Minibinder design against the tellurite resistance protein TehB

The target is the tellurite resistance protein TehB from Bacillota, and the sequence used may be a single domain of it. Its binding site comprises a largely hydrophobic strand, the loops at either end, and a neighboring helical face with aromatic and charged side chains. All structures and effects on binding described here are computed, not measured.

Target sequence: MRLYVFSEKYDLIIAHGILQFIKKNDRDKFIKYMKANTKHSGYNVIAVFTDTIELPKDLEKHLIGIFKEEEIKSYYDDWEIEMFESYIFEDEHENGLRHSHAINKIVARKI

Starting 65-residue binder: MLVRIFKLGWDDKDGEYVLTIYEYDEDKKKEKKLKKEKFKNIDEFFKIIKKHHNKNAKKIILIYQ

Here is the predicted structure of the unmutated complex.
């Protein structure tokens, strides 16, 4: 099945905390897929971990596609960026450990 | 409105991705688990997302669990 035959299907695609677990070449392909399958005036909403603070040791080996600060923004140069936010988030792991993560969040609208 | 939700995880024991697919009905505010798929290659991820396309779902959520 060819991607160019099946484009522009969704009003909204949200990718939350997922892309940093996918190696860089594959996450680049996935972002292209998301952009191609978004309708004109549709949105992509993405939150990713960045390496601006020290990575949690138990997650470091899984964060094979970690983003640089503002790197996610560069994928959307050809869209209208409605919001970009950089912040620290604390979560709790399955064994009760707490982690801090540097987050980039972007809301982009396809023109 | 129907939302298609894909929750991605990693199974260390088998060395595979695990993708759990849900459908959320915004009107009823009810989530239903549809399927669990395992795969090793990210190209299969794209195929699984496409396979579980619902023409009536205008929103897609992809999240790590």
């Amino acid at each position: 099945m060819r991607l160019y035959v099946f484009s522009e299907k969704y009003d909204l695609i949200i990718a939350h905390g997922i892309l940093q677990f996918i190696k860089k070449n594959d996450r680049d392909k996935f972002i292209k897929y998301m952009k191609a399958n978004t309708k004109h005036s549709g949105y992509n909403v993405i939150a990713v971990f960045t390496d601006t603070i020290e990575l949690p040791k138990d997650l470091e080996k899984h964060l094979i596609g970690i983003f640089k600060e503002e790197e996610i923004k560069s994928y959307y140069d050809d869209w209208e960026i409605e919001m970009f936010e950089s912040y620290i988030f604390e979560d709790e792991h399955e064994n009760g450990l707490r982690h801090s993560h540097a987050i980039n969040k972007i809301v982009a609208r396809k023109i | 409105m129907l939302v298609r939700i894909f929750k991605l995880g990693w199974d260390d024991k088998d060395g595979e991705y695990v993708l759990t697919i849900y459908e959320y009905d915004e009107d009823k505010k009810k989530e239903k688990k549809l399927k669990k798929e395992k795969f090793k290659n990210i190209d299969e991820f794209f195929k699984i997302i496409k396979k579980h396309h619902n023409k009536n779902a205008k929103k897609i959520i992809l999240i790590y669990q």

In the starting model, the binder's fourth strand pairs with the target strand, with binder Ile60, Leu62 and Tyr64 making backbone hydrogen bonds along target Leu12 to His16. The binder's helix lays Ile42, Phe45, Phe46 and Ile49 against the surface formed by target Asp26, Lys29 and Phe30. Each trial substitutes binder residues in the running best, initially this design, and is compared with it.

Trial 1, Leu8→Lys/Phe45→Val, is predicted to impair binding. Leu8, on the binder's first strand, rests against target Ile18, and Phe45 meets target Phe30. The variant has no reliable placement on the target. A charge beside a hydrophobic side chain and a shorter residue in the helix could each weaken packing, but their effects cannot be separated.

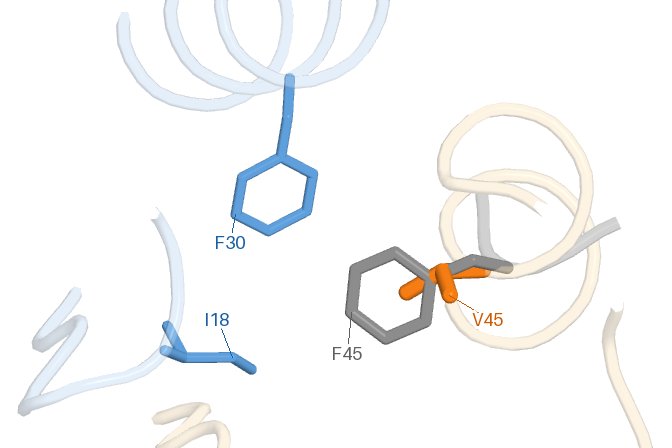
Phe45→Val near target Ile18 and Phe30, with the variant laid onto the earlier pose; in close-ups the old side chain is gray, the new one orange and target residues blue. Throughout, dashed lines are the polar contacts of just the one model drawn; the discussion ignores those that don't recur across predictions.

Trial 2, Lys59→Glu/Ile61→Leu, is disfavored by the calculation. Both positions lie on the pairing strand, where Lys59 contacts target Leu12 and Ile61 contacts target Ile14. The variant's position is too uncertain to assign new contacts. Glutamate offers less hydrocarbon than lysine, and leucine suits strands less well than isoleucine, so either may contribute.

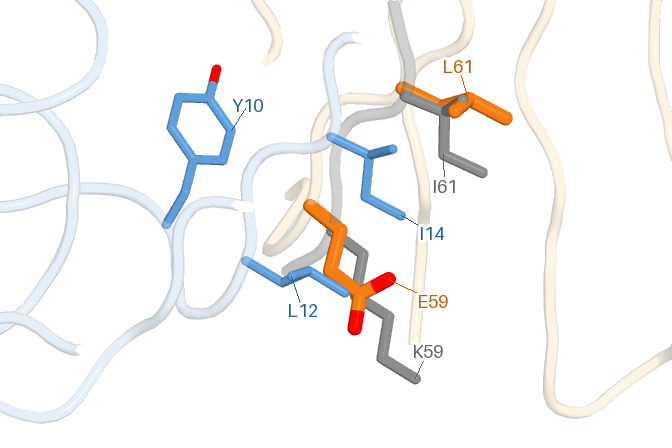
Lys59→Glu/Ile61→Leu with target Tyr10, Leu12 and Ile14.

In trial 3, Phe45→Met/Ile49→Leu leaves predicted binding about the same, and the starting design is retained. Both new helix residues keep the contact with target Phe30, and Leu49 also reaches target Tyr33. This surface appears to accept sizeable hydrophobic side chains of different shapes, with no strict need for a ring at position 45.

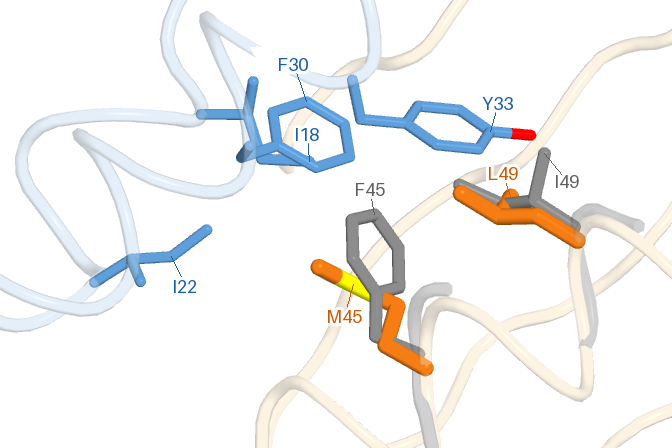
Phe45→Met/Ile49→Leu with target Ile18, Ile22, Phe30 and Tyr33.

Trial 4, Ile42→Thr/Lys50→Ile/Tyr64→Phe, is neutral in the calculation and is not adopted. Thr42 adds a hydrogen bond to target Asp26, while Ile50 grazes target Tyr33 from a position that had no steady contact. Phe64 stays against target Phe21 but loses Tyr64's contact with Ile18 and its backbone bond to His16. Elsewhere, binder Lys58 gains a salt bridge to target Glu8, and binder Ile63 leaves His16. Gains and losses may cancel.

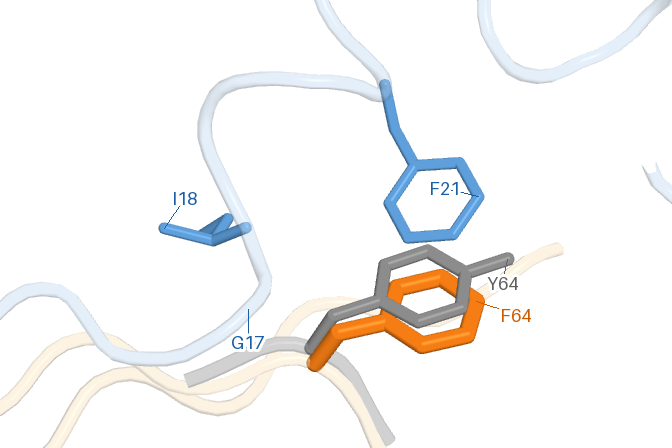
Tyr64→Phe with target Gly17, Ile18 and Phe21.

Trial 5, His53→Arg/Lys59→Ile, is predicted to stabilize the complex and becomes the running best. In the loop after the binder's helix, His53 packs against and hydrogen bonds to target Tyr10, whereas the longer arginine reaches the backbone of target Glu8. Ile59 keeps the contact with target Leu12, now through a hydrophobic, strand-favoring side chain. Binder Lys58 gains a salt bridge to Glu8 and a backbone bond to Leu12, and binder Lys50 settles against target Tyr33. Either substitution could account for the gain.

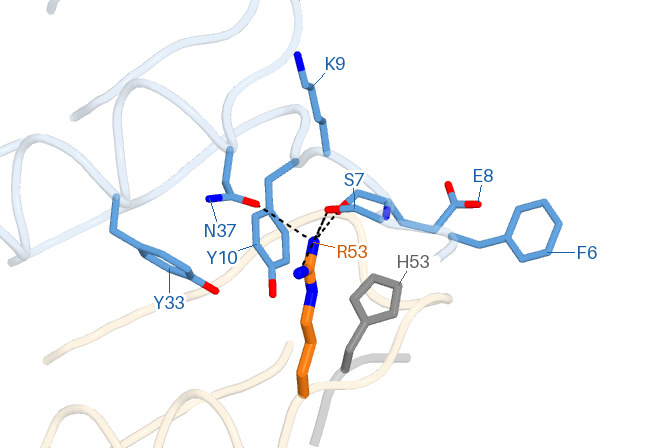
His53→Arg with target Phe6 to Tyr10, Tyr33 and Asn37.

In trial 6, Leu8→Asp/Ala57→Phe/Leu62→His is predicted to destabilize the complex severely. Leu62 sits in the pairing strand among target Ala15, Ile18 and Phe30, Leu8 also meets Ile18, and Ala57 in the binder's loop just brushes target Tyr10. No dependable pose emerges. Polar groups on this hydrophobic patch are a plausible cause, as is a bulky ring in the loop.

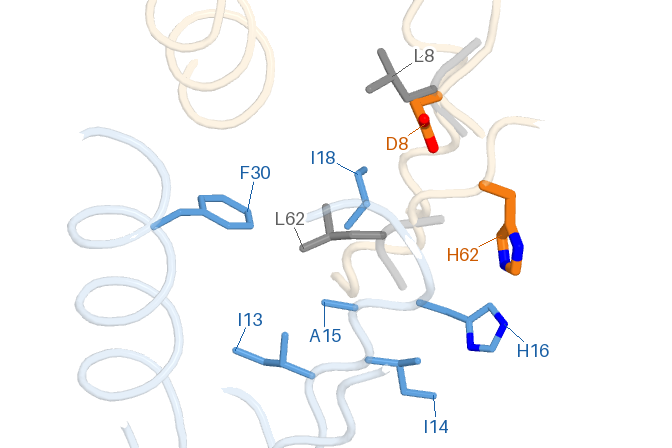
Leu62→His and Leu8→Asp, laid onto the earlier pose, with target Ile13 to His16, Ile18 and Phe30.

Trial 7, Phe45→Glu/Ile61→Leu, is strongly disfavored by the calculation. In the running best, Phe45 lies against target Ile18 and Ile22, and Ile61 against target Ile14. The variant cannot be placed with confidence. Burying a carboxylate among isoleucines would be costly, though Ile61→Leu also features in trial 2 and may share the responsibility.

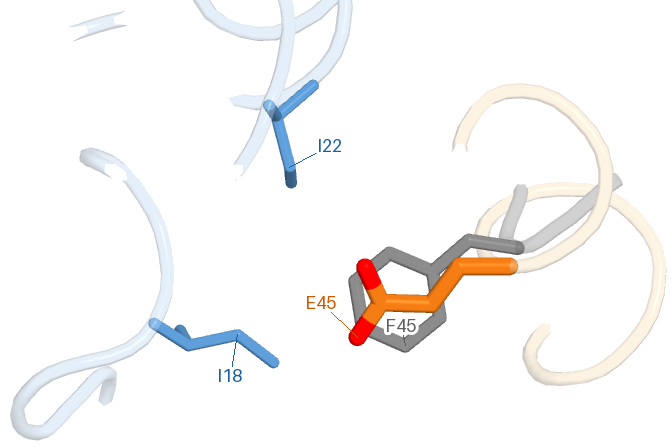
Phe45→Glu with target Ile18 and Ile22.

Trial 8, Trp10→His/Asp43→Gln, is predicted to impair binding. His10 on the binder's first strand keeps tryptophan's contact with target His62, using a smaller ring. Gln43 removes a negative charge near target Asp26 but only skims target Lys29. In the helix, Phe46 gains target Tyr33, while Ile49 loses target Phe30 and Lys50 loses Tyr33. Binder Lys58 also gives up its backbone bond to target Leu12. These losses seem to outweigh any relief from repulsion.

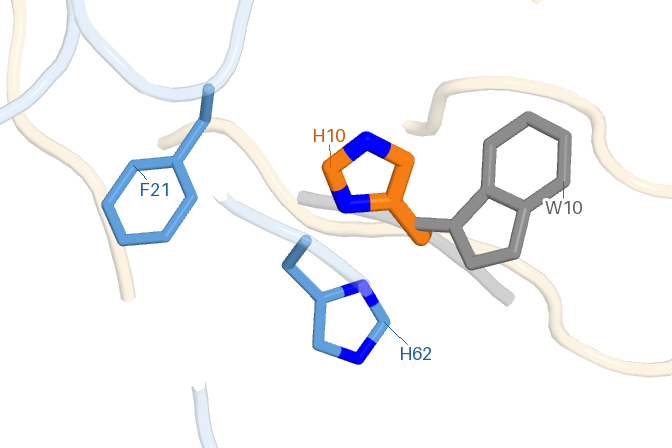
Trp10→His with target Phe21 and His62, the old binder laid onto the new pose.

In trial 9, Leu8→Ala/Lys50→Ile is predicted to destabilize the complex. Alanine scarcely reaches target Ile18, and Ile50 trades lysine's packing against target Tyr33 for a marginal contact with target Tyr4. Binder Ile49 also loses target Phe30. Lys50→Ile is part of the neutral trial 4, which casts suspicion on the shortened residue 8, although Lys50 now has a contact to lose.

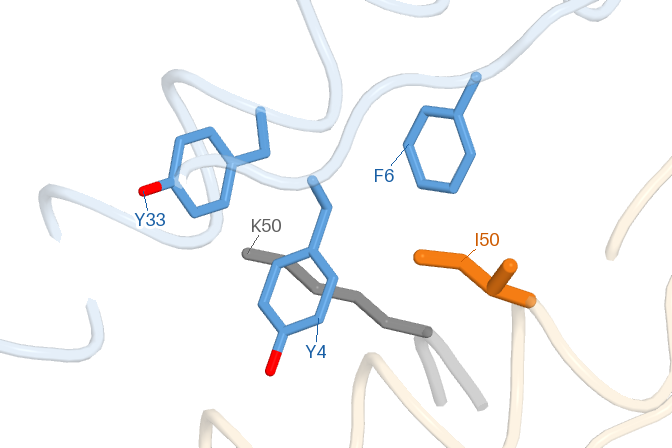
Lys50→Ile with target Tyr4, Phe6 and Tyr33.

Trial 10, the single substitution Lys58→Glu, is disfavored by the calculation. This loop residue keeps its backbone bonds to target Asp11 and Leu12, but loses the salt bridge to target Glu8 and brings a negative charge close to Asp11. Binder Arg53 takes up a salt bridge with Glu8, and the like-charge pairing with target Lys39 disappears, yet neither compensates. The target's acidic loop appears to prefer a positive neighbor.

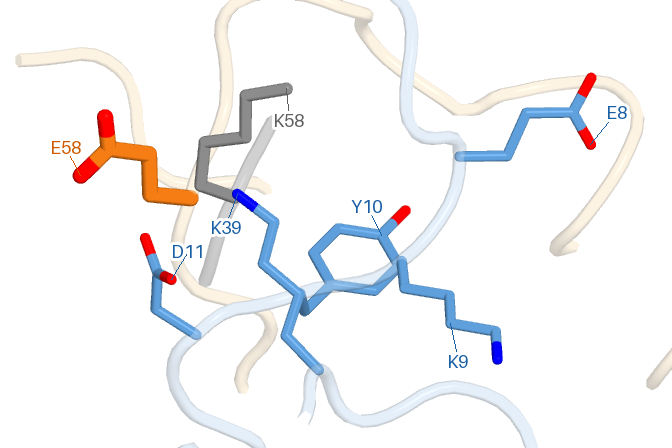
Lys58→Glu with target Glu8, Lys9, Tyr10, Asp11 and Lys39.

Trial 11, Ile60→Leu, is predicted to improve binding and is carried forward. Like isoleucine, leucine packs against target Tyr10 and Ile13 and makes backbone bonds to target Leu12 and Ile14. Binder Lys58 even loses its salt bridge to target Glu8, so the contacts do not explain the gain. Branching farther from the backbone may simply fit this space better.

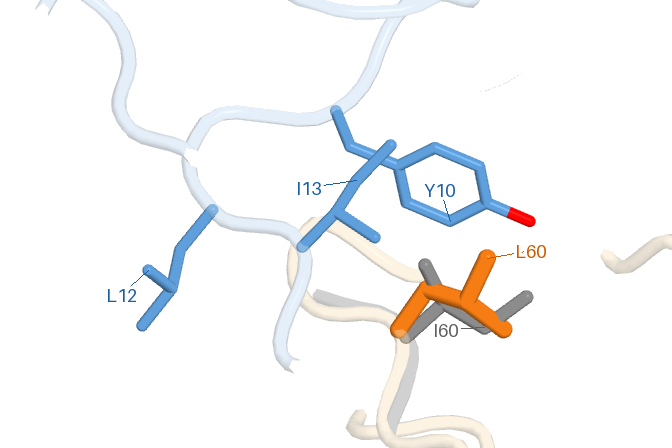
Ile60→Leu with target Tyr10, Leu12 and Ile13.

In trial 12, Arg53→Lys/Ile59→Tyr/Leu60→Val is predicted to impair binding greatly. In the running best, Arg53 hydrogen bonds to target Tyr10 and the Glu8 backbone, Ile59 covers target Leu12, and Leu60 meets Tyr10 and Ile13. The variant has no well-defined pose. Lysine keeps the charge but lacks arginine's broad hydrogen-bonding group, tyrosine adds bulk, and valine fills less space than leucine. Any of these could matter.

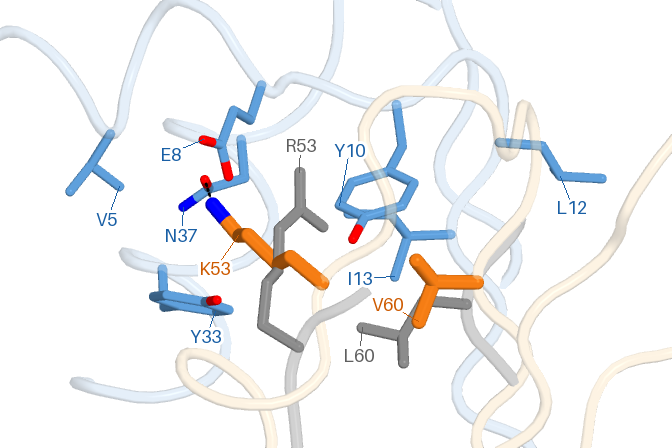
Arg53→Lys and Leu60→Val with target Val5, Glu8, Tyr10, Leu12, Ile13, Tyr33 and Asn37.

Trial 13, Ile49→Leu/Lys50→Glu, is favored by the calculation and becomes the running best. Leu49 shifts its packing from target Phe30 to Tyr33. Glu50 lies against Tyr33 as lysine does and adds a hydrogen bond, a natural pairing of carboxylate and phenol. Binder Phe46 also gains Tyr33, and binder Tyr17 bonds to the backbone of target Phe21, while Phe45 loses target Ile22 and Phe46 loses target Asp26. Closer engagement of Tyr33 is a likely source of the gain, though neither substitution is tested alone.

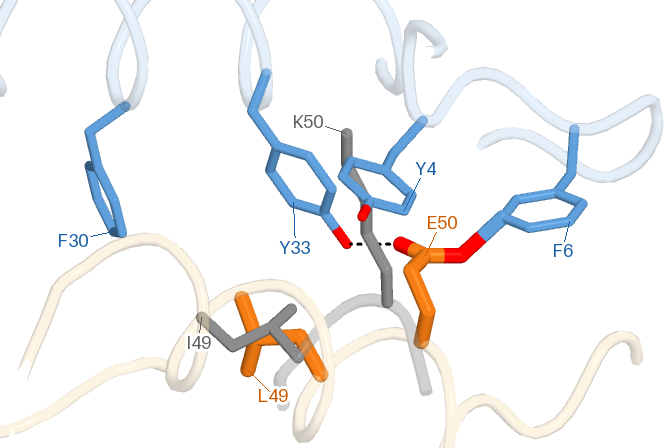
Ile49→Leu/Lys50→Glu with target Tyr4, Phe6, Phe30 and Tyr33.

Trial 14, Arg53→Val/Lys58→Glu/Ile63→Met, is predicted to destabilize the complex substantially. Valine still touches target Tyr10 but cannot reproduce arginine's hydrogen bonds to target Asn37 and the Glu8 backbone. Glu58 again sits near the like-charged target Asp11 and loses the backbone bond to Leu12. Met63 only grazes target His16 and Ile18, where isoleucine packs against His16. Binder Glu50 also loses its bond to target Tyr33. Lys58→Glu is unfavorable alone, and the other losses probably add to it.

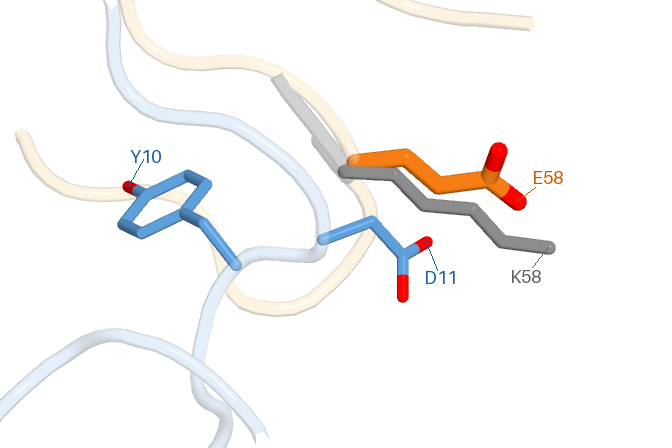
Lys58→Glu with target Tyr10 and Asp11.

In trial 15, Ala57→Leu/Leu60→Gly/Ile63→Val is heavily disfavored by the calculation, and the binder's position is unresolved. Glycine removes the side chain that meets target Tyr10 and Ile13 and probably loosens the pairing strand. That is a plausible main cause, but a larger residue 57 beside Tyr10 and a smaller residue 63 against target His16 may also count.

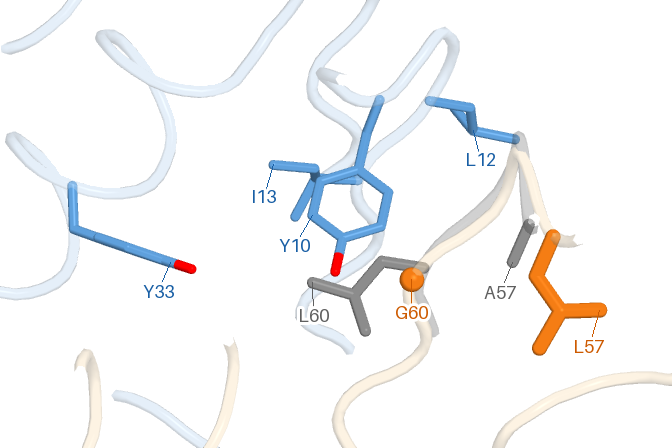
Leu60→Gly and Ala57→Leu with target Tyr10, Leu12, Ile13 and Tyr33.

Trial 16, Asn56→Gly/Tyr64→Phe, is predicted to impair binding. Loop position 56 has no lasting target contact before or after, and Phe64 preserves both the backbone bond to target His16 and the packing against target Phe21. The contacts leave this result unexplained. Since Tyr64→Phe also appears in the neutral trial 4, a more flexible loop is one possibility.

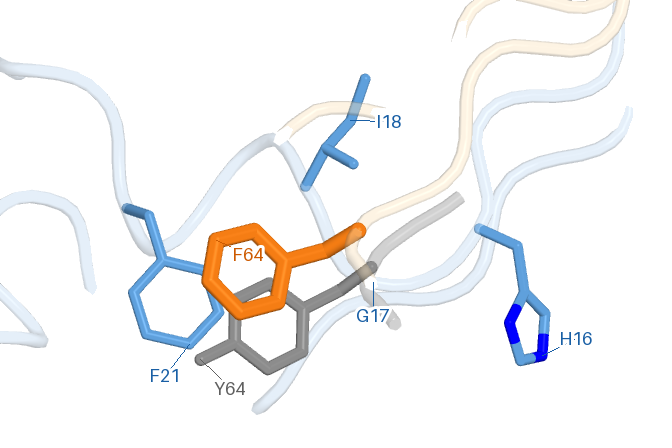
Tyr64→Phe with target His16, Gly17, Ile18 and Phe21.

In trial 17, Trp10→Asn/Glu50→Lys is predicted to destabilize the complex. Position 10 makes no steady target contact in either design. Restoring lysine at position 50 removes both the hydrogen bond and the packing with target Tyr33. Binder Arg53 also loses target Asn37, Tyr17 loses target Phe21, and Ile42 loses target Ile22. This supports a role for Glu50, although replacing tryptophan could affect the binder's own fold.

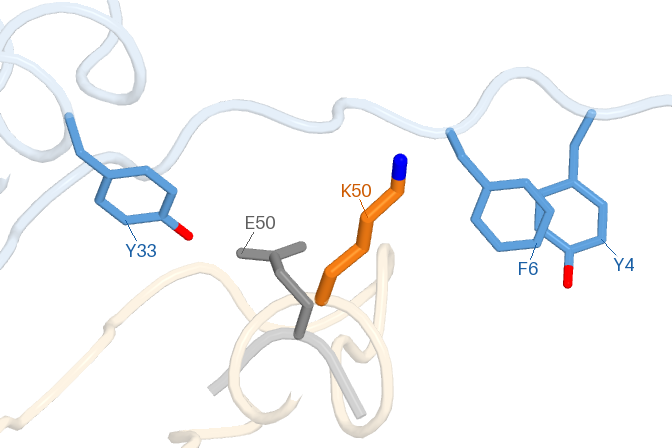
Glu50→Lys with target Tyr4, Phe6 and Tyr33.

Trial 18, Phe46→Tyr/Leu62→Gly, is predicted to impair binding sharply. Phe46 lies among target Lys29, Phe30 and Tyr33, while Leu62 meets target Ile18 and Phe30 from the pairing strand. The calculation finds no convincing arrangement for the variant. Glycine would leave a cavity and a more flexible strand, and tyrosine's hydroxyl may be hard to accommodate in a packed site.

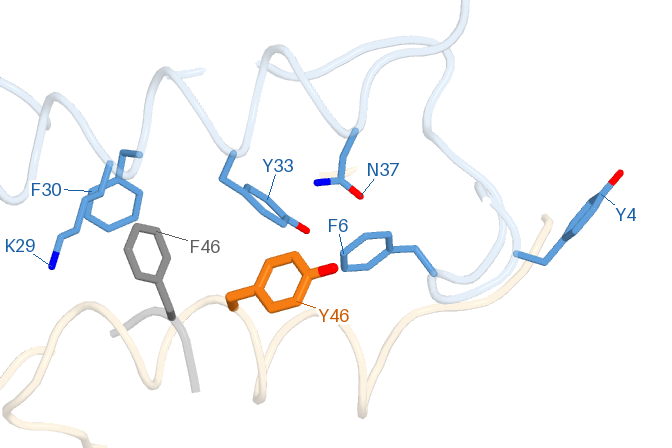
Phe46→Tyr with target Tyr4, Phe6, Lys29, Phe30, Tyr33 and Asn37.

Trial 19, Leu8→Met/Tyr24→Glu/Ile63→Glu, is predicted to improve binding and is adopted. The longer, flexible methionine keeps leucine's contact with target Ile18 and extends to Phe21 and Ile22. Glu63 packs against target His16 as isoleucine does, and position 24 on the binder's second strand remains without a steady target contact. Binder Asp43 gains a salt bridge to target Lys29, while Tyr17 and Ile42 lose their contacts with Phe21 and Ile22, respectively. Wider hydrophobic coverage by Met8 is a reasonable explanation, but its share is not isolated.

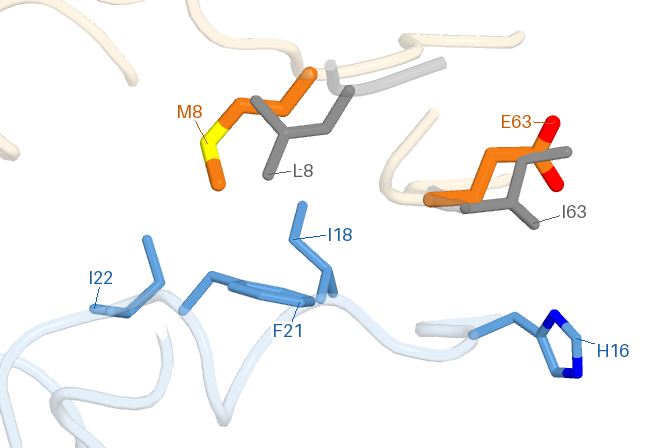
Leu8→Met and Ile63→Glu with target His16, Ile18, Phe21 and Ile22.

The result is the best design overall, with a confidently modelled interface and much better predicted binding than the start. It carries Leu8→Met/Tyr24→Glu/Ile49→Leu/Lys50→Glu/His53→Arg/Lys59→Ile/Ile60→Leu/Ile63→Glu.

Final sequence: MLVRIFKMGWDDKDGEYVLTIYEEDEDKKKEKKLKKEKFKNIDEFFKILEKHRNKNAKILILEYQ

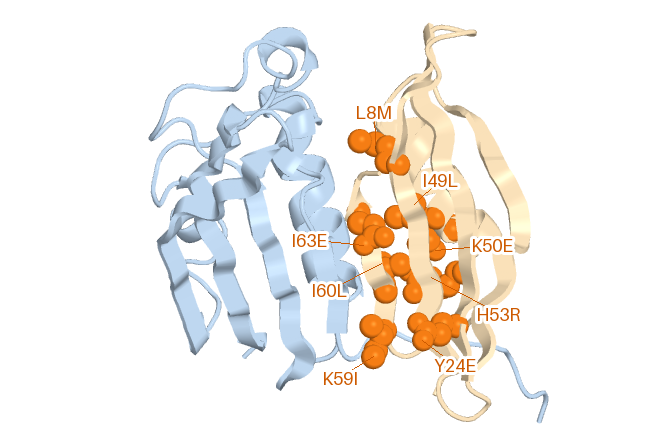
The whole final complex, with the target pale blue, the binder pale orange and side chains that differ from the start as orange spheres.

For this target, the predictions favor a binder strand paired with target Asp11 to His16 and carrying hydrophobic side chains at positions 59 to 62. Leucine is preferred over isoleucine at 60, the only gain traced to a single substitution. Position 63 accepts glutamate against target His16, and an aromatic residue at 64 meets target Phe21. A long hydrophobic residue at position 8 covers target Ile18, Phe21 and Ile22.

On the binder's helix, the calculations favor sizeable hydrophobic residues at 45, 46 and 49 against target Phe30 and Tyr33, with glutamate at 50 to hydrogen bond to Tyr33. In the following loop, they favor arginine at 53, which in the final model reaches target Ser7, Asn37 and the Glu8 backbone, and lysine at 58 beside target Asp11.

The best-supported thing to avoid is glutamate at 58. Other warnings come from combined substitutions and are less certain: charged or small residues at 8 and 45, glycine or valine at 60, glycine or histidine at 62, leucine at 61, bulky residues at 57, and replacement of Arg53 or Trp10 all occur only in designs predicted to bind less well.